Engineer: What does this site ask of a binder? The target is the plasmid stabilization protein from an unclassified Devosia, and its surface here sets greasy Leu7 and Leu8 close to charged Arg79, Arg82 and Glu84, with small Ala80 and Ser81 alongside.

Target: MTKRAVLLAPRAEADLDRIALWIAEQGAPMTALEYVGRIRRFLASLDEFPERGRDYGAFRTGLRIVSFERRVVIAIVVRASRVEVQRVFSGGQDWRRAMRLHEDD

Starting nanobody: QVQLQESGGGLVQAGGSLRLSCAASGSIISIYDMGWYRQAPGKLRELVAAILSSGSINYADSVKGRFTISRDNAKNTVYLQMNSLKAEDTAVYYCNADNPAKFNGPQYWGQGTQVTVSS

Folding the sequences together gives this model.
């Protein structure tokens, strides 16, 4: 079992901000902070269990797609020393297209 | 920009040993996390062993106690000593270099060397 540092891309940080903003705009700003906090704690847990989720290594070595509470899709790349969080997508987003995980080049 | 060349693969009987080498050029390996990955037919590539730039070493559970990774900085080469080989170790073995200082940076791979363990 290899423990790894968990790092967030600037784009993944922006994704989290956008989720928080969307929830706050629905009239629940305290809920937004609490939910993003739960997402961040989940991301931190990937240091021990990076093998969660679906393996998309055929498209990019180490790429995995992980779901959080069936509502948030997280794209990570697992490396020998670290887990790199690429994106955090909310429900309804076409994450396959955004990650270019379609069959044509 | 590092170029990696694996060698040492081949056919060996179960219980036997092989030593893989990964010679690097174009950059010094001490700044990289160096690793051996393997891919068996119909399976995804998996990490086997890594020697990090920090000096830390990690092994997959399936190879602990049988495989040893090491690094010779003077020769710019990484080794994988594989003992007590099993049929399940049959795969193409790839050397990998990854700069841990760069988020989303490129990884460098060798061409692979075939290891076949007969029972």
């Amino acid at each position: 079992m290899t423990k790894r540092a968990v790092l967030l891309a600037p784009r993944a940080e922006a994704d989290l901000d956008r989720i928080a903003l969307w929830i706050a705009e629905q009239g629940a700003p305290m809920t937004a902070l609490e939910y993003v906090g739960r997402i961040r704690r989940f991301l931190a847990s990937l240091d021990e269990f990076p093998e969660r989720g679906r393996d998309y290594g055929a498209f990019r070595t180490g790429l995995r797609i992980v779901s959080f509470e069936r509502r948030v899709v997280i794209a990570i790349v697992v490396r020998a020393s670290r887990v790199e969080v690429q994106r955090v997508f909310s429900g309804g987003q076409d994450w396959r297209r955004a990650m270019r995980l379609h069959e044509d080049d | 920009q590092v170029q990696l060349q694996e060698s040492g693969g081949g056919l060996v009987q179960a219980g036997g040993s092989l030593r893989l080498s990964c010679a690097a050029s174009g950059s010094i390996i001490s700044i990289y996390d160096m690793g051996w990955y393997r891919q068996a037919p119909g399976k995804l590539r998996e990490l086997v062993a890594a020697i990090l730039s920090s000096g830390s070493i990690n092994y997959a559970d399936s190879v602990k106690g049988r495989f040893t990774i090491s690094r010779d900085n003077a020769k710019n080469t990484v080794y994988l000593q594989m003992n007590s080989l099993k049929a399940e170790d049959t795969a193409v073995y790839y050397c990998n270099a990854d700069n841990p200082a760069k988020f989303n940076g490129p990884q460098y791979w060798g061409q692979g060397t075939q290891v076949t363990v007969s029972s």

Analyst: It asks for buried grease and answered charge within one small footprint. In the starting model, CDR3 does much of this: the binder's Phe103 lies against the target's Leu7, Leu8, Ala9 and Glu84, while Asp98 forms salt bridges with Arg79 and Arg82. Asp33 in CDR1 also pairs with Arg82, and Leu52 in CDR2 covers Ala80 and Ser81. Binder numbers simply run along the chain. Structures and outcomes here are computed, not measured: each effect comes from comparing how a structure prediction model rates the interfaces.

Engineer: The first step pairs A50R in CDR2 with G105E in CDR3. Ala50 only grazes the target's Ala80, and Gly105 gives a backbone hydrogen bond to Arg79. What happens?

Analyst: The pair is strongly disfavored by the calculation, and the start remains the current lead. The model finds no placement it trusts, so the new contacts can't be read. One possible reason is that Arg50 brings bulk and charge to a spot where a small side chain sat beside Ala80.

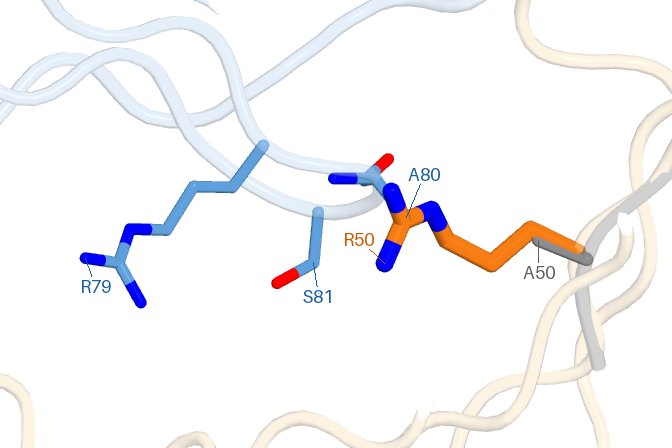
A50R, with the new side chain in orange, the old one in gray and the target's Arg79, Ala80 and Ser81 in blue; the variant is laid onto the earlier design's pose. These views use one predicted model apiece and draw its polar contacts as dashes; only those that persist from model to model count as bonds in the text.

Engineer: Next, two greasy swaps in CDR2: A50L and L52I. Leu52 rests on the target's Ala80 and Ser81, next to Ala50's light touch.

Analyst: The calculation strongly disfavors this step too, so both residues stay as they were. Again the docked arrangement is uncertain. Both new residues are nonpolar, so polarity is not the issue; added size at 50 or altered shape at 52 may be, and the pair can't separate them.

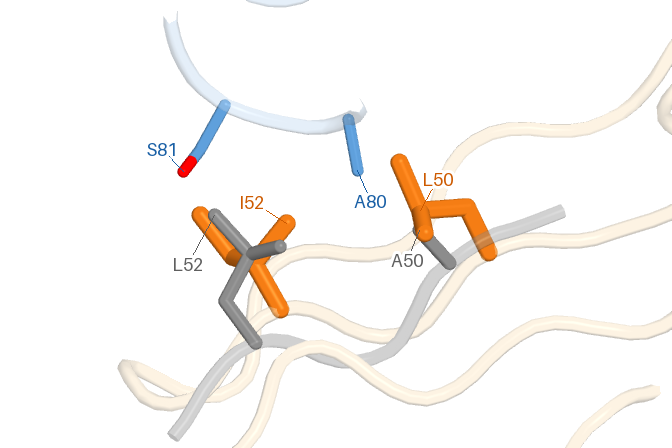
L52I and A50L beside the target's Ala80 and Ser81.

Engineer: Now three CDR3 mutations: D98E, K102Y and Q107D. Asp98 holds Arg79 and Arg82, Lys102 brushes Arg82 and Glu84, and Gln107 lightly meets Thr61 and Arg79.

Analyst: Together they are strongly disfavored by the calculation, and none is kept. The model can't place the variant reliably. Glu98 keeps the negative charge, so charge alone doesn't explain the loss; its extra length is a suspect, but so are the other two changes.

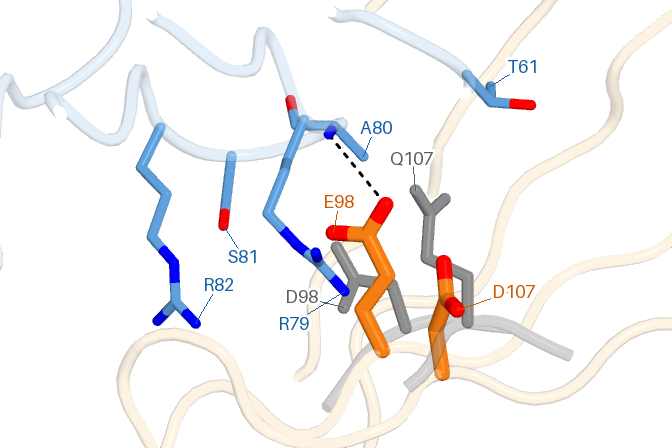
D98E and Q107D near the target's Thr61, Arg79, Ala80, Ser81 and Arg82.

Engineer: What about N99R with F103Y, also in CDR3? Asn99 makes a backbone hydrogen bond to Arg82, and Phe103 covers the Leu7, Leu8 and Ala9 patch and Glu84.

Analyst: This step is strongly disfavored by the calculation; the current lead is unchanged. No dependable pose emerges. Arg99 would put positive charge near the target's Arg82, a likely repulsion, while Tyr103 adds a polar group at a greasy patch. Their shares are unknown.

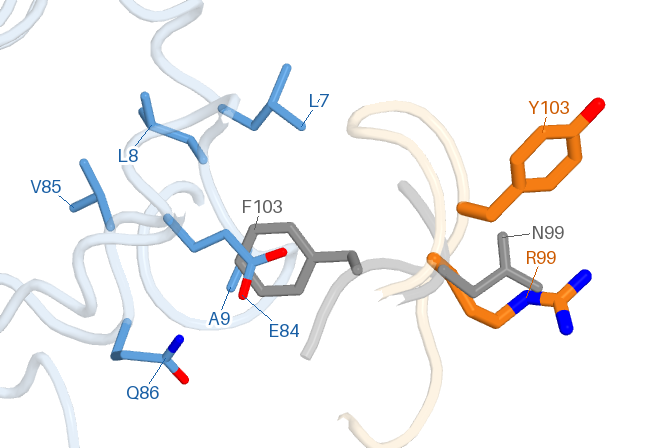
F103Y and N99R by the target's Leu7, Leu8, Ala9, Glu84, Val85 and Gln86, with the variant laid onto the earlier design's pose.

Engineer: Then F103I, which keeps the grease but drops the ring, together with N104T. Asn104 hydrogen-bonds to Arg60 and, through its backbone, to Glu84.

Analyst: The calculation disfavors the pair, though less heavily than the steps before it. Phe103 and Asn104 stay. The new contacts are unresolved. Ile103 is nonpolar but smaller than Phe and not aromatic, so it may cover the leucines less fully; the loss of Asn104 may matter as well.

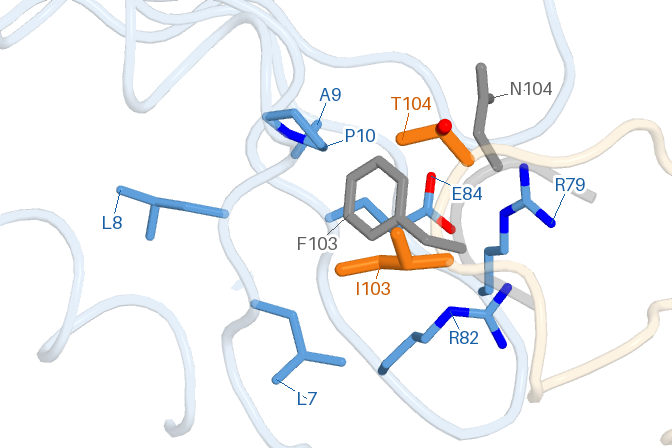
F103I and N104T near the target's Leu7, Leu8, Ala9, Pro10, Arg79, Arg82 and Glu84.

Engineer: Next come A101S and K102I in CDR3. Ala101 has no steady target contact, and Lys102 just brushes Arg82 and Glu84.

Analyst: This step is favored by the calculation, so Ser101 and Ile102 join the current lead. The listed contacts don't change: Ser101 still touches nothing steadily, and Ile102 still only grazes Arg82 and Glu84. Removing a positive charge near Arg82 may help, but the pair isn't separated.

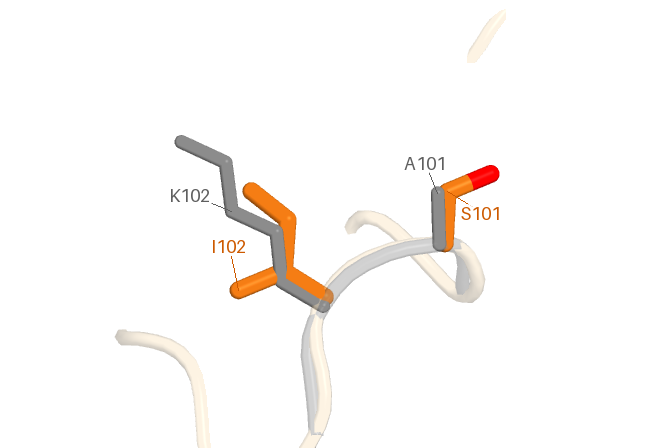
K102I and A101S, with no target residue close enough to be drawn.

Engineer: On that lead, three CDR2 mutations: S56D, I57L and Y59F. Only Ile57 comes near the target, lightly at Thr2.

Analyst: The set is favored by the calculation, and all three are carried forward. Leu57 gains a backbone hydrogen bond to Thr2, while the unchanged Asn58 moves its side-chain hydrogen bond from Thr2 to the backbone of Ala80. Asp56 and Phe59 make no steady contact. The rearranged hydrogen bonds may contribute, but no single mutation can claim the gain.

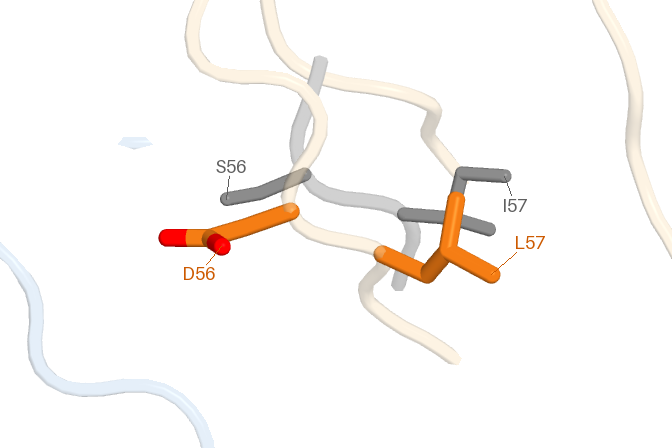
I57L and S56D, with no target residue close enough to be drawn.

Engineer: Back to CDR3 with D98G and G105E. Asp98 still bridges Arg79 and Arg82, and Gly105's backbone still bonds to Arg79. Could a negative charge at 105 stand in for the one removed at 98?

Analyst: The swap is strongly disfavored by the calculation, and the current lead keeps Asp98 and Gly105. The variant's placement isn't trustworthy. Gly98 has no side chain with which to answer the two arginines, and Glu105 evidently doesn't make up for it in this model.

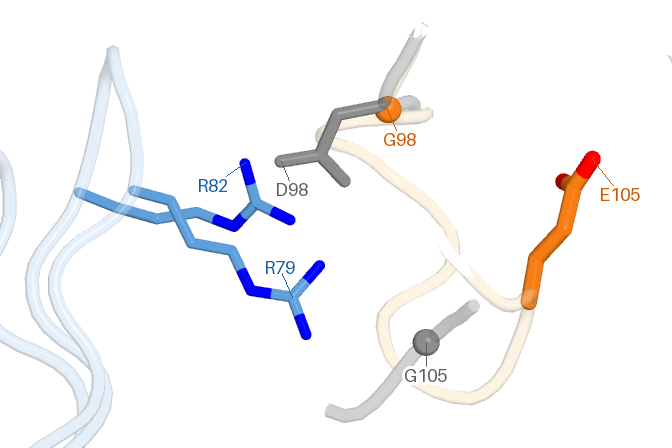
D98G and G105E near the target's Arg79 and Arg82, with the variant laid onto the earlier design's pose.

Engineer: Here is a single mutation, L52N in CDR2. Leu52 sits on Ala80 and Ser81.

Analyst: On its own, it is strongly disfavored by the calculation, so Leu52 stays. Asn52 merely skims Ser81. Binder Tyr37 picks up contact with Ala80, including a hydrogen bond to its backbone, but Asp33 loses its hydrogen bond to Ser81. A polar side chain probably covers Ala80 poorly, and the new contacts don't compensate.

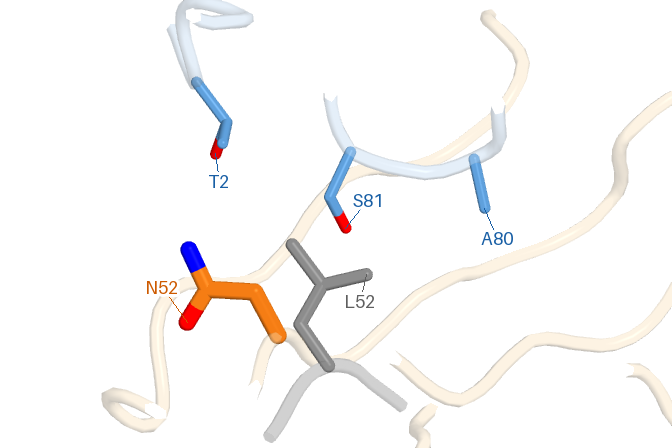
L52N beside the target's Thr2, Ala80 and Ser81.

Engineer: Three neighbors in CDR3 change next: F103L, N104Y and G105A. They hold the leucine patch, Arg60 with Glu84, and Arg79, respectively.

Analyst: The trio is strongly disfavored by the calculation; nothing carries over. The model offers no firm pose. Leu103 is greasy but lacks the aromatic ring, which may leave the patch less well covered. Tyr104 and Ala105 also add bulk, so the blame is shared.

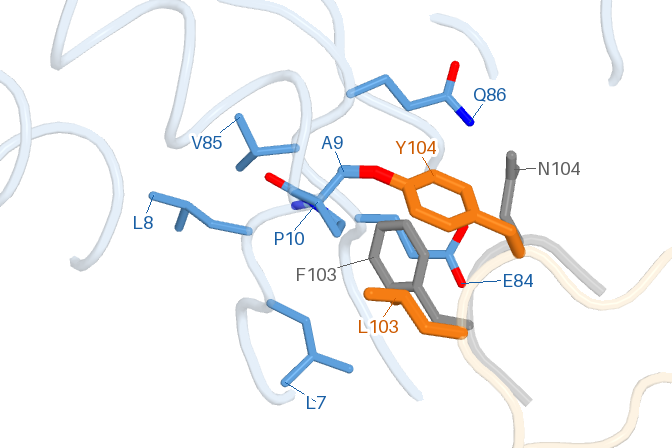
N104Y and F103L by the target's Leu7, Leu8, Ala9, Pro10, Glu84, Val85 and Gln86.

Engineer: Now D33G in CDR1 with N58R in CDR2. Asp33 hydrogen-bonds to Ser81 and pairs with Arg82; Asn58 bonds to the backbone of Ala80.

Analyst: This step is strongly disfavored by the calculation, and both originals remain. The binder shifts on the target. Gly33 only grazes Ala80 and Ser81, Arg58 lies lightly near Ala5 and Asp47, and Leu52 loses its packing on Ala80. Losing Asp33's charge opposite Arg82 is a plausible cause, though N58R may drive the shift.

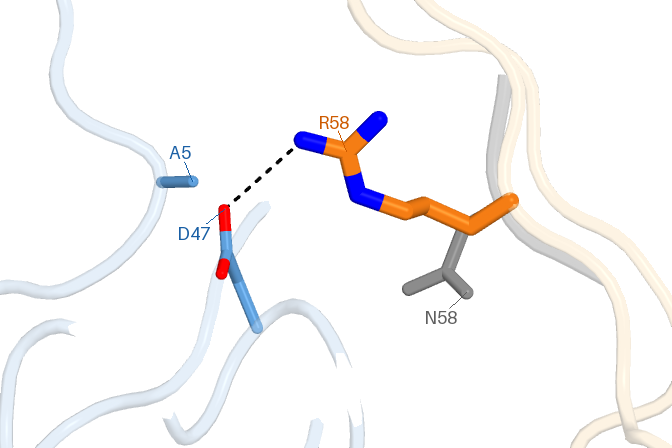
N58R near the target's Ala5 and Asp47, with the old binder laid onto the new pose.

Engineer: Another single mutation: Q107H, late in CDR3. Gln107 now packs on Arg79.

Analyst: Q107H is favored by the calculation, and His107 enters the current lead. It packs on Thr61 instead of Arg79. The aromatic ring may suit that surface better, but the change of partner alone doesn't prove why.

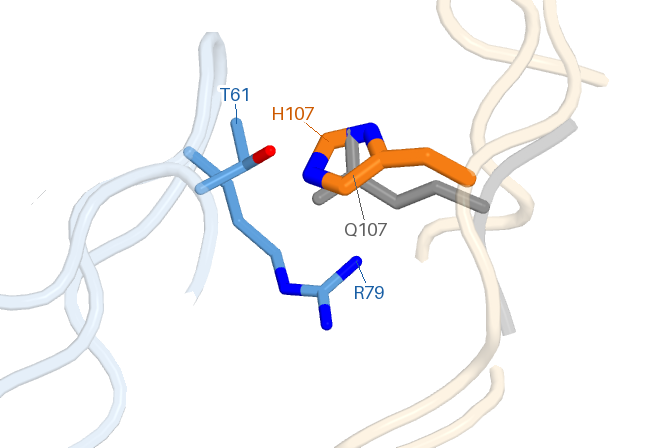
Q107H near the target's Thr61 and Arg79.

Engineer: Next, L57K, D98N and F103H together. Leu57 no longer has a steady contact, while Asp98 and Phe103 keep their arginines and leucine patch.

Analyst: The combination is strongly disfavored by the calculation, so the lead stands. No reliable pose comes back. Asn98 is close to Asp in size but uncharged, so it can't form the salt bridges. His103 is also more polar than Phe, and the step doesn't divide the damage.

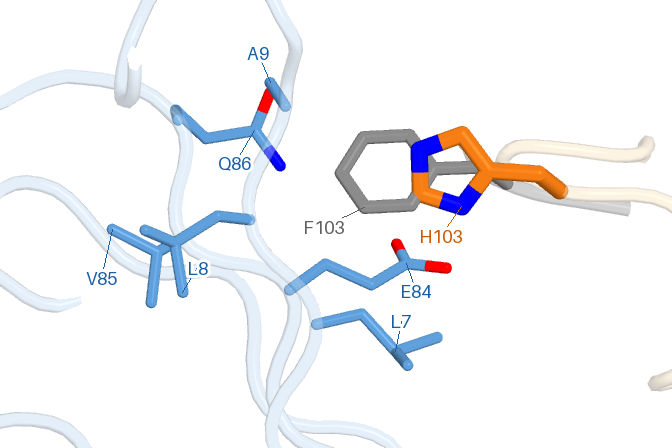
F103H by the target's Leu7, Leu8, Ala9, Glu84, Val85 and Gln86, with the variant laid onto the earlier design's pose.

Engineer: S53A in CDR2, then. Ser53 has no steady target contact.

Analyst: It is neither favored nor disfavored by the calculation, and the lead keeps Ser53. Ala53 makes no steady contact either, which fits a position away from the interface.

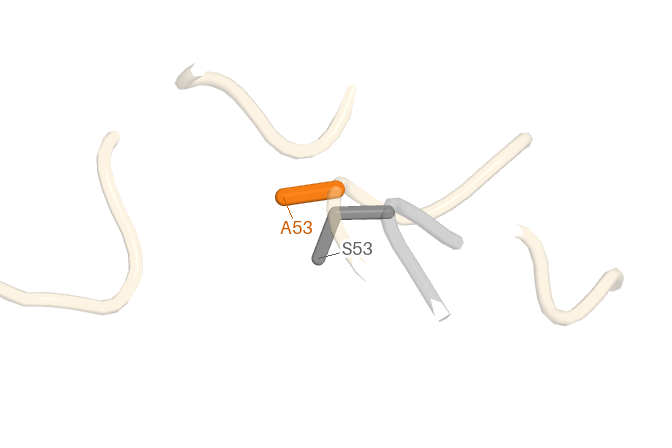
S53A, with no target residue close enough to be drawn.

Engineer: And I28S in CDR1, where Ile28 also lacks a steady contact?

Analyst: The calculation is again indifferent, and Ile28 stays. Ser28 gains no steady contact, so even a greasy-to-polar change seems to matter little to this interface.

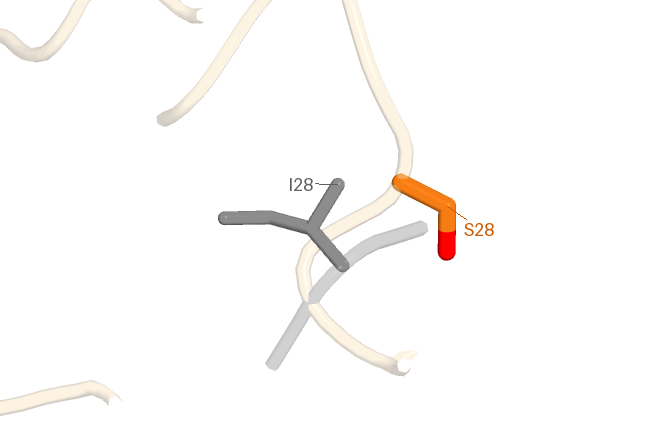
I28S, with no target residue close enough to be drawn.

Engineer: F59W in CDR2 comes with F103K in CDR3. Phe59 touches nothing steadily; Phe103 still covers the leucine patch.

Analyst: The pair is strongly disfavored by the calculation, and both Phe residues stay. Lys103 only skims Glu84 and loses Leu7, Leu8 and Ala9. Its charge may find Glu84, but it is a poor match for grease. Trp59 has no steady contact, though its share remains untested.

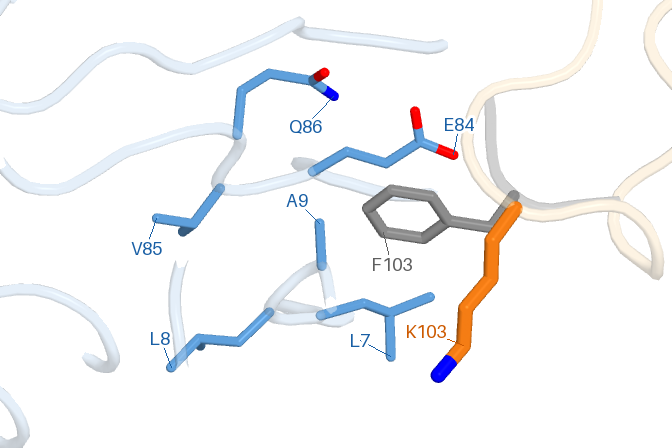
F103K by the target's Leu7, Leu8, Ala9, Glu84, Val85 and Gln86.

Engineer: What about D33L with L57V? Asp33 holds Ser81 and Arg82, and Leu57 has no steady contact.

Analyst: They are strongly disfavored by the calculation, leaving the lead as it was. The pose is unresolved. Leu33 can't answer Arg82's charge, a likely problem, though L57V isn't ruled out.

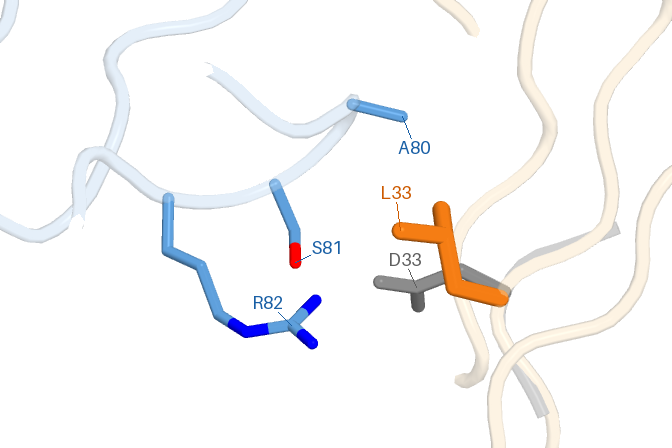
D33L near the target's Ala80, Ser81 and Arg82, with the variant laid onto the earlier design's pose.

Engineer: Then F59Y, restoring the starting residue, alongside D98E. Asp98 bridges Arg79 and Arg82.

Analyst: This step is strongly disfavored by the calculation, and neither mutation is kept. Glu98 holds Arg79 and bonds to the backbone of Ala80, but loses Arg82; Asp33 loses its salt bridge with Arg82 too. The longer acid may disturb the shared charge pairing. Tyr59 makes no steady contact, but its effect isn't isolated.

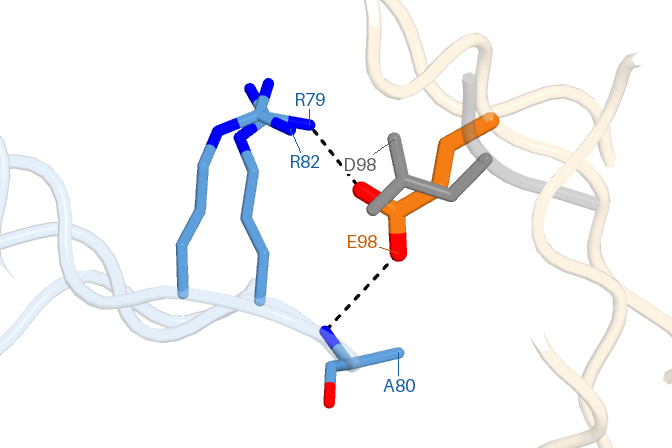
D98E near the target's Arg79, Ala80 and Arg82.

Engineer: Which design stands at the end?

Analyst: The lead from Q107H, which also carries A101S, K102I, S56D, I57L and Y59F. It is strongly favored over the start by the calculation, with moderate confidence in its predicted interface.

Final design: QVQLQESGGGLVQAGGSLRLSCAASGSIISIYDMGWYRQAPGKLRELVAAILSSGDLNFADSVKGRFTISRDNAKNTVYLQMNSLKAEDTAVYYCNADNPSIFNGPHYWGQGTQVTVSS

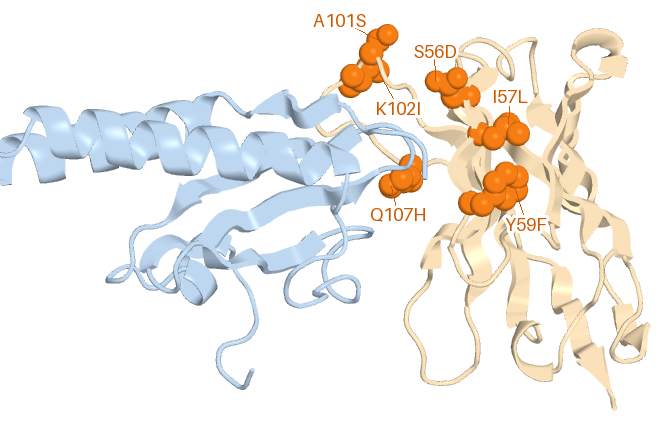
The whole final complex, with the target in pale blue, the binder in pale orange and the side chains that differ from the start as orange spheres.

Engineer: So what does this target want from a binder?

Analyst: The predictions favor a large, nonpolar aromatic at 103, over Leu7, Leu8 and Ala9. Tyr, Ile, Leu, His and Lys all fare worse there, though always alongside another mutation. They favor a short acid at 98, facing Arg79 and Arg82: Gly, Asn and the longer Glu all sit in disfavored combinations. Asp33 appears to support that pairing at Arg82, since neither Gly nor Leu comes through in its step.

At 52, Leu is the safest choice over Ala80 and Ser81. Asn fails there alone, while Ile fails only in company. Keeping 50 small also looks prudent, as Arg and Leu both appear in disfavored pairs. Asn104 and Gly105 are best left alone, though no step tests either by itself.

Room for improvement lies at the edges. His107 beside Thr61 is the one gain a single mutation isolates; the CDR2 set and the 101 and 102 pair help only as groups. Positions 28 and 53 tolerate the changes tried. What to avoid is polarity or positive charge against the leucine patch, and losing the acids that face the arginines.